Engineer: The target is acyl-CoA thioesterase from Legionellaceae: MLVNKFLATESAATFRVYVEDTDLMGIVYHSNYLYFFERARTEMFRNAGLSLTMMAKHGTHFAIHEVQLKYHAPARLDDLLTIKTSCENIRASTLVFNQFIHNESGNLLCEAIVRVVCVNNELKPKRLPKEFIGGN

The starting antibody Fv, numbered sequentially along each chain, is: VH: QITLKESGPTLVKPTQTLTLTCTFSGFSLTTPGIRISWIRQPPGKALEWLALIRGNGQKFNNPSLKSRLTVTKDTSKNQVVLTMTNMDPVDTATYYCARLDFETDKEYWGQGTLVTVSS VL: DIQMTQSPSSLSTSVGDRVTITCRASQGVNILLAWYQQKPGKAPKLLIYEGTKLDSGVASRFSGSGSGTDFTFTISSLQPEDVATYFCQQHQQVPYTFGQGTKLEIK

In silico complex, binder last:
């Protein structure tokens, strides 16, 4: 069994800023950072052998409980963003993620603390699958 | 300035328990993203990652050694302690502690301490 | 575990030559790869982090490239003080595994 695999995974994901991500000034619209953070969390799950589609087929979904964002500097059209993601806390039905977005120069652009709740098909809290709960 | 220093016995007999202390300064283990790792290197051989501990108390051990390793912290003393049971001559190595900052992905190492396991 | 395969295992070349060392991961590590220089009796010194970025104070003749599974470390013009063993390490997944090392010598 792969115990502690998800907690042991700290990951990076890389995304290009496209026109659709920006406003008229060529700067990433403030709410669109949430999409980059979500994609990064999805890739973190994938790297741990957990796809959102596969988990949904087994009645496991994730709902956002809270997001805290801090904006430091703008991301611009054509920037290549690196999003680093760590899962800092796992409880019976909740996960907390710390996420950071940097540009190619290494400048910190945005950071997030994201609290999610594991839910069933009726959107009621359920226990996280054992793949998330470490044995050590 | 970030510094890390390993301390403990330099000679251990087979079957004994090794206890090594990493004393650090210039950062706090309670800062999110900071980890302390233990790594070893047998003379003339490759580096082997052993374990890490986060400021929140989460710990990860190399699966190949997990039953032998214990990592603890003492935040008030700026110390992390590695305990390794049932030492064997093949465990002779230089032992390092290192600071990993997850935000930058930079890892800086202590000087290391050679531990010899022999009777 | 992610295995890191480093090549060559040793290399002997002349001052001023271009040196290339490769590191291949058994599964993707994105950009989370570091390169270290280790001289005899010393701890590893960080040279390159996140695959391509120079650590503060590291000479510009050192560089890194690659992402995913294939990474390259380059010394553009070898200097006498560069005689050392070089290692890669991935930080994508614990255990944070290392390449086997490349011993670099000058002849």
């Amino acid at each position: 069994m792969l115990v502690n695999k998800f907690l042991a995974t700290e990951s990076a994901a890389t995304f290009r800023v496209y026109v659709e991500d920006t406003d008229l000034m060529g700067i990433v619209y403030h709410s669109n950072y949430l999409y980059f953070f979500e994609r990064a969390r999805t890739e973190m799950f994938r790297n741990a052998g957990l796809s959102l589609t596969m988990m949904a087929k087994h009645g496991t979904h994730f709902a956002i409980h809270e997001v805290q964002l801090k904006y430091h500097a703008p991301a611009r059209l054509d920037d290549l963003l690196t999003i680093k993601t760590s899962c800092e806390n796992i409880r019976a039905s909740t996960l907390v993620f710390n996420q950071f977005i940097h540009n190619e120069s290494g400048n910190l652009l945005c950071e997030a603390i994201v609290r999610v709740v594991c839910v069933n098909n009726e959107l009621k809290p359920k226990r996280l699958p054992k793949e998330f709960i470490g044995g050590n | 300035q970030i510094t890390l220093k390993e301390s403990g016995p330099t000679l251990v007999k087979p079957t004994q328990t090794l206890t090594l202390t990493c004393t650090f300064s210039g950062f706090s283990l309670t800062t999110p993203g900071i980890r302390i790792s233990w790594i070893r290197q047998p003379p003339g051989k490759a580096l082997e990652w052993l374990a890490l501990i986060r400021g929140n108390g989460q710990k990860f051990n190399n699966p190949s050694l997990k039953s032998r390793l214990t990592v603890t912290k003492d935040t008030s003393k700026n110390q992390v302690v590695l305990t390794m049971t049932n030492m064997d001559p093949v465990d002779t190595a230089t032992y390092y502690c290192a600071r990993l900052d997850f935000e930058t992905d930079k890892e800086y190492w202590g000087q290391g301490t050679l531990v010899t396991v022999s009777s | 575990d992610i295995q890191m395969t480093q090549s060559p295992s040793s290399l002997s070349t002349s001052v001023g030559d271009r040196v290339t060392i490769t590191c291949r991961a058994s599964q993707g590590v994105n950009i989370l790869l570091a390169w270290y220089q280790q001289k005899p009796g010393k701890a590893p010194k960080l040279l390159i982090y996140e695959g391509t970025k120079l650590d503060s104070g590291v000479a510009s003749r050192f560089s890194g490239s690659g992402s995913g599974t294939d990474f390259t470390f380059t010394i553009s013009s070898l200097q006498p003080e560069d005689v050392a063993t070089y290692f890669c390490q991935q930080h994508q997944q614990v255990p944070y595994t290392f390449g086997q090392g490349t011993k670099l010598e000058i002849k």

Analyst: Every structure and binding effect discussed here is computed rather than measured.

Engineer: Heavy Arg54 salt-bridges target Glu10 and hydrogen-bonds to the target backbone at Leu7 and Cys87; light Ile31 rests against target Ala12. Could glutamate in place of Arg54, with proline in place of Ile31, tighten the hold?

Analyst: No, the predicted hold is far looser, with no reliable pose. Glutamate may repel Glu10 and proline may distort its loop, but their effects can't be separated.

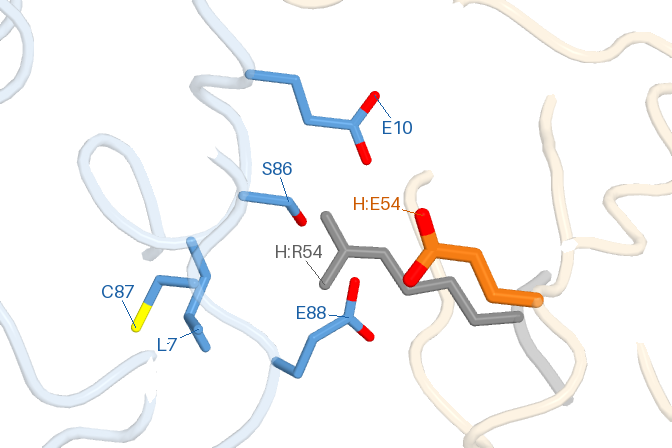
Glutamate (orange) in place of heavy Arg54 (gray), overlaid on the parent pose near target Leu7, Glu10 and Cys87 (blue). Throughout, dashed lines are the polar contacts of just the one model drawn; the text follows the consensus of the predictions, so the two can differ.

Engineer: Heavy Phe60 contacts target Leu7 and Ala8, while heavy Phe102 covers target Glu10 and Lys84 through Ser86. Leucine in place of Phe60 plus tyrosine in place of Phe102: gain, loss, or wash?

Analyst: A large predicted loss. The binder's placement becomes uncertain, and either mutation might spoil the packing.

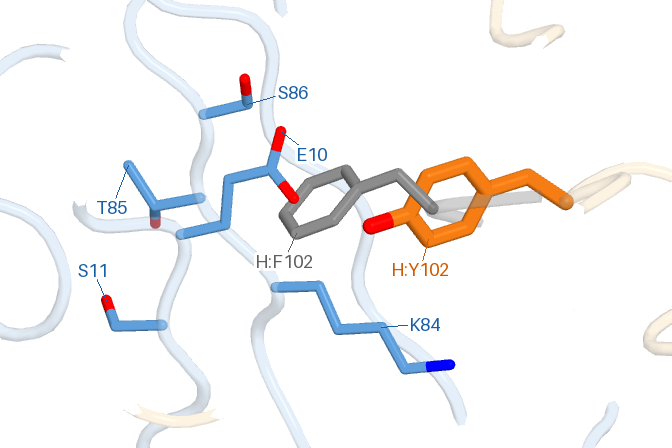
Tyrosine in place of heavy Phe102, overlaid on the parent pose near target Glu10, Lys84 and Ser86.

Engineer: Light Gln92 only grazes target Thr9 and Glu10. Will leucine in its place bind worse?

Analyst: Yes, it is predicted to. No clear pose emerges, and such faint contacts don't explain the loss.

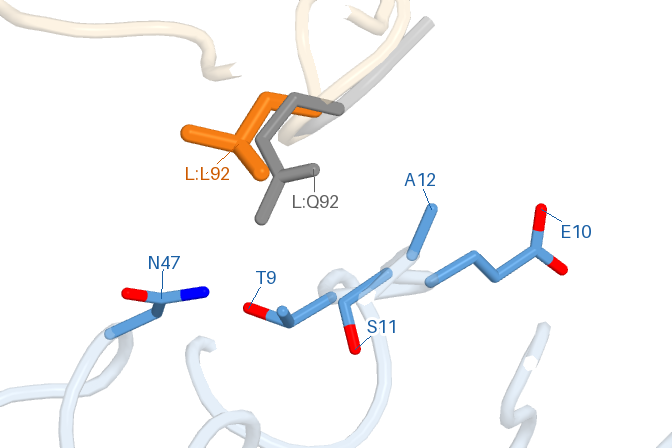
Leucine in place of light Gln92, overlaid on the parent pose near target Thr9 and Glu10.

Engineer: Heavy Arg35 salt-bridges target Glu10 and hydrogen-bonds to target Ser86. Rank threonine in its place against the parent sequence.

Analyst: The parent sequence is predicted to bind far more strongly. The variant has no dependable pose, probably because short, neutral threonine cannot replace the salt bridge.

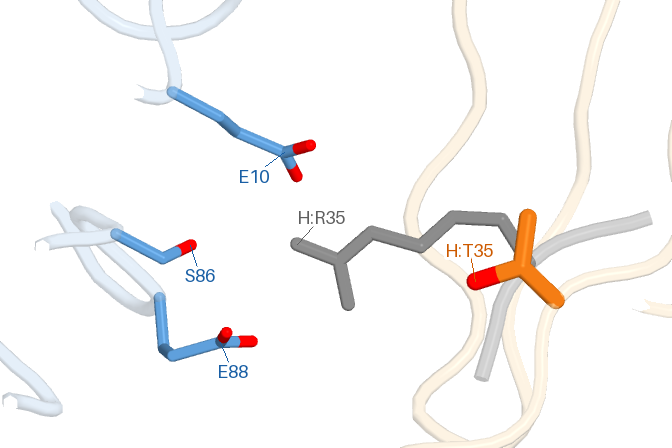
Threonine in place of heavy Arg35, overlaid on the parent pose near target Glu10 and Ser86.

Engineer: Heavy Asn56, in CDR-H2, just brushes target Glu88. Could serine in its place give a tighter hold?

Analyst: Yes, the modelled hold is tighter, so Ser56 joins the parent sequence. It hydrogen-bonds to Glu88, suggesting that a compact hydroxyl fits better there. Light Gln92 also gains a backbone-to-backbone hydrogen bond with target Glu10.

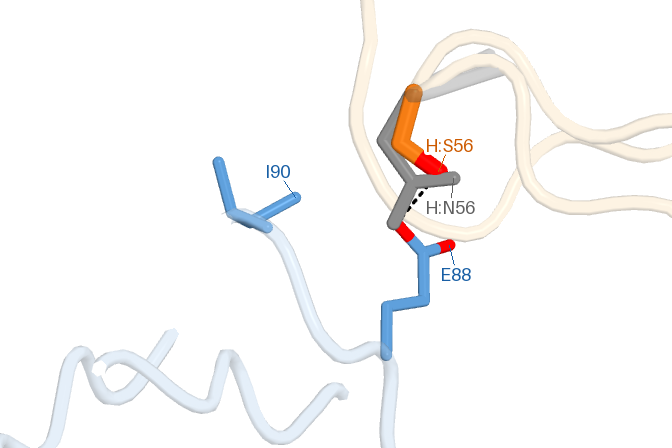
Serine in place of heavy Asn56 near target Glu88, with the old binder overlaid on the new pose.

Engineer: Heavy Gly33 has no lasting contact, while heavy Arg35 holds target Glu10 and Ser86. Asparagine in place of Gly33 with histidine in place of Arg35: gain, loss, or wash?

Analyst: A large computed loss, leaving the pose unresolved. Histidine is mostly uncharged and likely forfeits the salt bridge, though asparagine may hurt too.

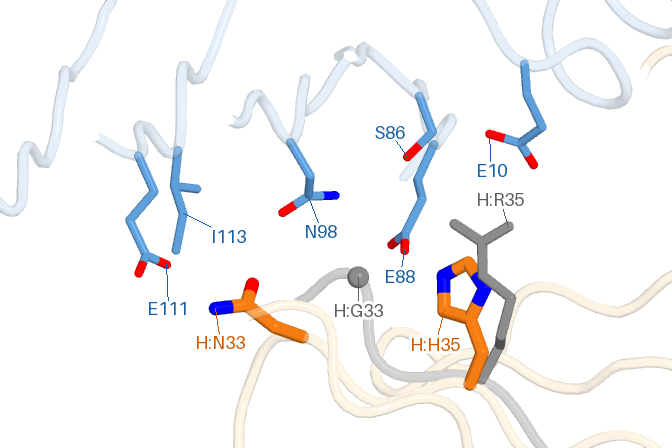
Asparagine and histidine in place of heavy Gly33 and Arg35, overlaid on the parent pose near target Glu10, Ser86 and Asn98.

Engineer: Light Gln92 now hydrogen-bonds to target Glu10's backbone through both its backbone and its side chain. In this parent sequence, will leucine in its place bind worse?

Analyst: Yes, far worse in the prediction, with no trustworthy pose. Leucine cannot make the side-chain bond, which may be why it costs more than before.

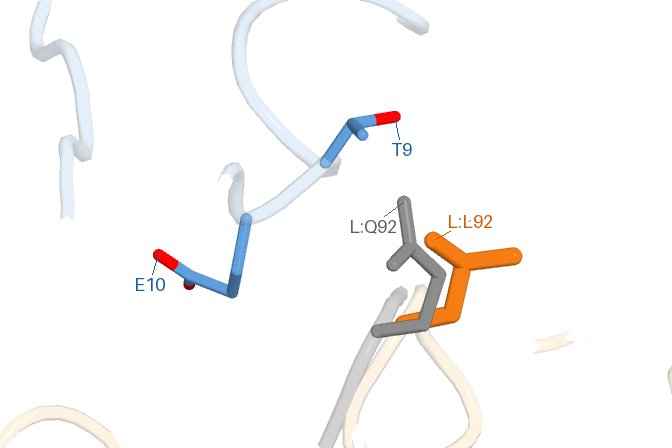
Leucine in place of light Gln92, overlaid on the updated parent pose near target Thr9 and Glu10.

Engineer: Heavy Arg54 now pairs with target Glu10 and Glu88 and bonds to target Cys87's backbone; light Glu50 pairs with target Lys84. Rank glutamate in place of Arg54, plus glycine in place of Glu50, against the parent sequence.

Analyst: The parent sequence has far stronger predicted binding, and the variant can't be placed reliably. An acid between two target acids plausibly repels them, but Glu50's salt bridge is removed too.

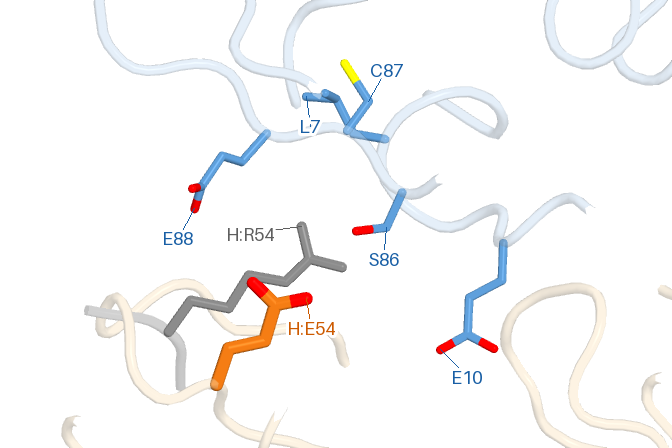
Glutamate in place of heavy Arg54, near target Glu10, Cys87 and Glu88.

Engineer: Heavy Glu103 leans on target Phe100, and light Val94 on target Ala8. Could aspartate in place of Glu103 and tryptophan in place of Val94 tighten the hold?

Analyst: No, a looser hold is expected. Asp103 still meets Phe100 and makes a backbone hydrogen bond to target His102, while Trp94 bonds backbone to backbone with Ala8. These contacts don't clearly explain the loss.

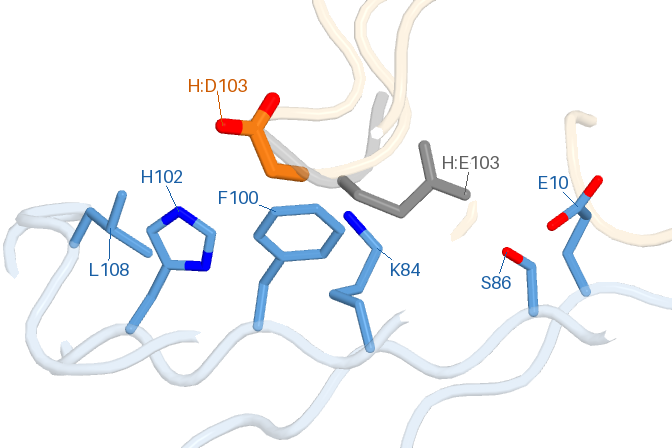
Aspartate in place of heavy Glu103, near target Phe100 and His102.

Engineer: Quick check on lysine in place of heavy Arg35, the partner of target Glu10 and Ser86: gain, loss, or wash?

Analyst: A predicted wash, so arginine stays. Lysine keeps the salt bridge without the Ser86 bond; heavy Arg54 also loses target Cys87, and heavy Phe102 its packing against target Lys84. Given threonine's result, positive charge seems to matter most here.

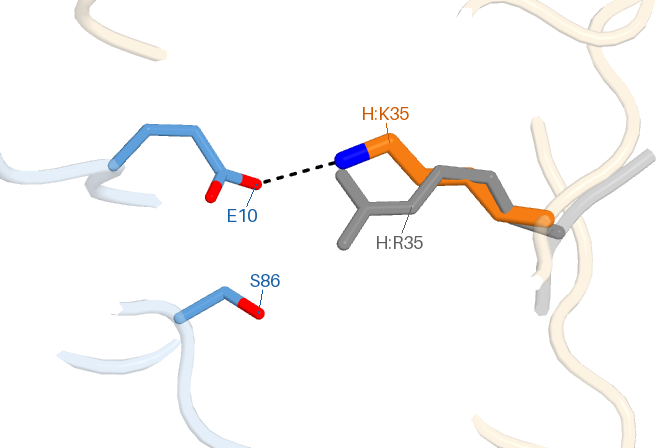
Lysine in place of heavy Arg35, near target Glu10 and Ser86.

Engineer: Light Glu50, in CDR-L2, salt-bridges target Lys84. Is the variant with tryptophan in its place going to bind worse?

Analyst: No, about equally by prediction, and Glu50 stays. Tryptophan lies against target His102 and Gly106, and the pose shifts. Among other changes, light Gln92 gains a hydrogen bond to target Ala12 while light Ile31 loses contact there. New contacts may offset the lost ones.

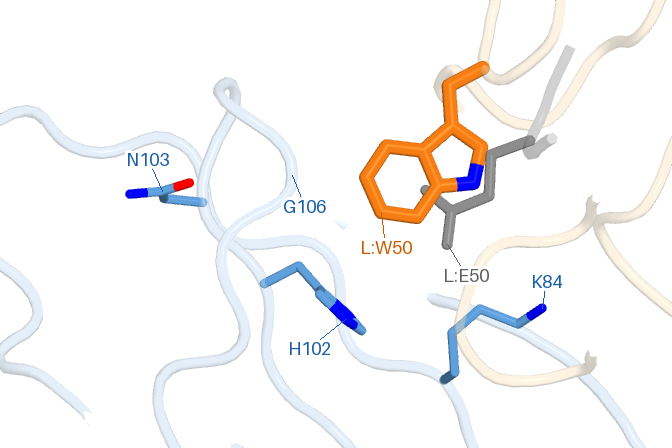
Tryptophan in place of light Glu50, near target Lys84, His102 and Gly106.

Engineer: Heavy Phe60 sits against target Leu7 and Ala8. Which binds more strongly, isoleucine in its place or the parent sequence?

Analyst: The parent sequence, by a wide computed margin. The variant finds no convincing pose. Isoleucine is also hydrophobic, so this helical patch probably needs the ring's size or flatness.

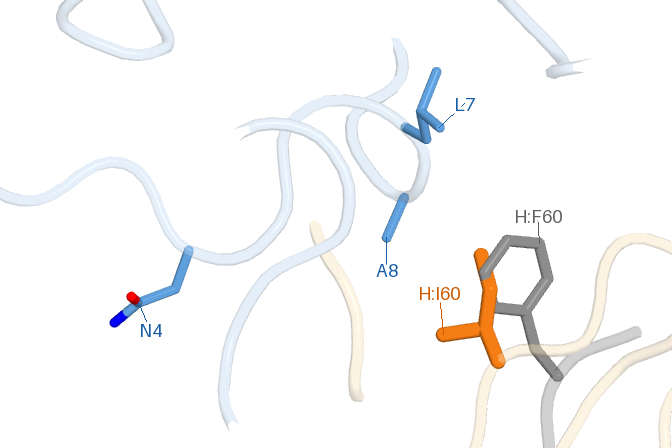
Isoleucine in place of heavy Phe60, near target Leu7 and Ala8.

Engineer: Heavy Gly33 still lacks a steady partner, and heavy Asp105 salt-bridges target Lys84. Could methionine in place of Gly33, with serine in place of Asp105, give a tighter hold?

Analyst: Yes, a tighter one is predicted, and both mutations carry forward. Met33 reaches target Ser86 and Phe100, and Ser105 hydrogen-bonds to Lys84. Heavy Pro32 gains contact with target Asn98, and heavy Glu103 with target Lys84 and His102. Methionine may fill a gap over the strands, but neither mutation can be credited alone.

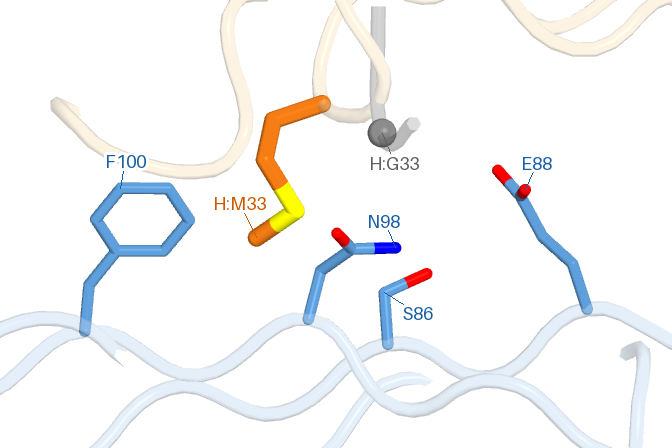
Methionine in place of heavy Gly33, near target Ser86, Asn98 and Phe100.

Engineer: Light Ile31 touches target Ala12. Leucine in its place: gain, loss, or wash?

Analyst: A wash, as modelled, so Ile31 stays. Leucine apparently covers Ala12 comparably, although light Asn30 loses its hydrogen bond to that residue's backbone.

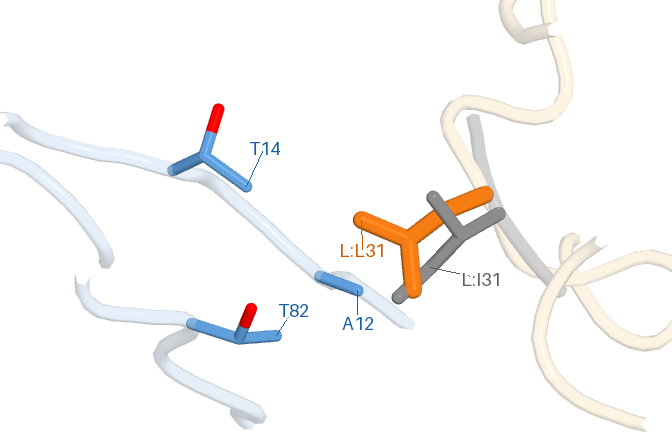
Leucine in place of light Ile31, near target Ala12.

Engineer: Light Leu32, in CDR-L1, lies along target Glu10, Ser11 and Ala12. Will phenylalanine in its place bind worse?

Analyst: No, it is predicted to bind far better, and it is kept. The ring retains those contacts and reaches target Lys84, probably filling the space more fully. Heavy Arg54 gains a salt bridge with target Glu88, and heavy Phe102 packing against target Thr85 and Ser86. Meanwhile, heavy Met33 loses Ser86, and light Tyr96 loses Glu10.

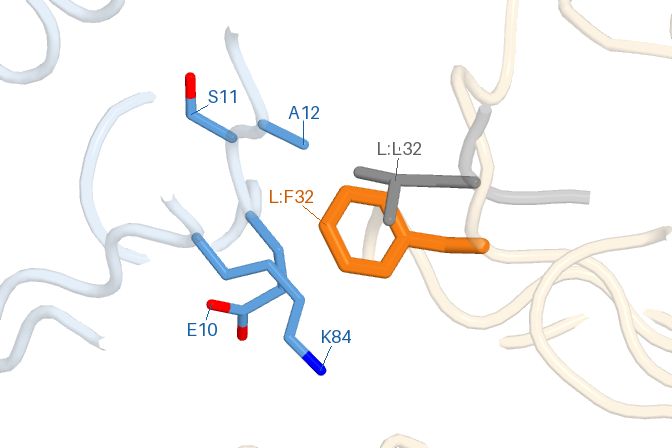
Phenylalanine in place of light Leu32, near target Glu10, Ser11, Ala12 and Lys84.

Engineer: Which variant ranks highest overall?

Analyst: The one with heavy Met33, Ser56 and Ser105 and light Phe32. It has a confidently modelled interface and far stronger predicted binding than the start: VH: QITLKESGPTLVKPTQTLTLTCTFSGFSLTTPMIRISWIRQPPGKALEWLALIRGSGQKFNNPSLKSRLTVTKDTSKNQVVLTMTNMDPVDTATYYCARLDFETSKEYWGQGTLVTVSS VL: DIQMTQSPSSLSTSVGDRVTITCRASQGVNIFLAWYQQKPGKAPKLLIYEGTKLDSGVASRFSGSGSGTDFTFTISSLQPEDVATYFCQQHQQVPYTFGQGTKLEIK

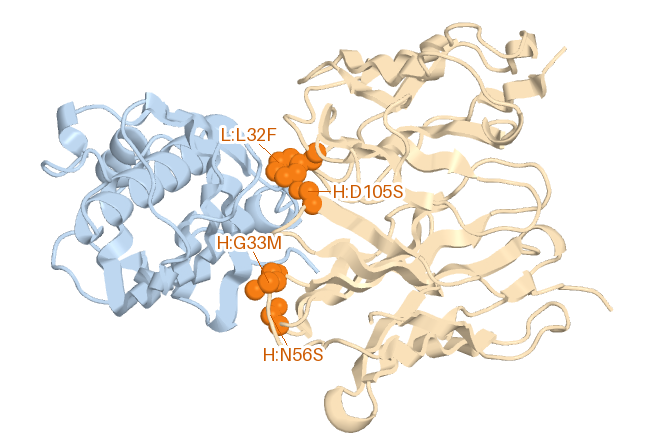
The final complex, with the target pale blue, the binder pale orange and the changed side chains as orange spheres.

Engineer: What does this target want from a binder?

Analyst: The predictions favor positive charge facing target Glu10 and Glu88: arginine or lysine at heavy 35, and probably arginine at heavy 54. They favor phenylalanine at heavy 60 and light 32, with hydrogen bonds from heavy Ser56 and light Gln92. Over the target's strands, heavy Met33 and Ser105 are favored as a pair, and heavy Phe102 packs broadly, though its contribution isn't isolated. Light 31 tolerates leucine, and light 50 tryptophan.

They argue against a short neutral residue at heavy 35, a branched aliphatic one at heavy 60, leucine at light 92 and, judging only from paired mutations, an acid at heavy 54.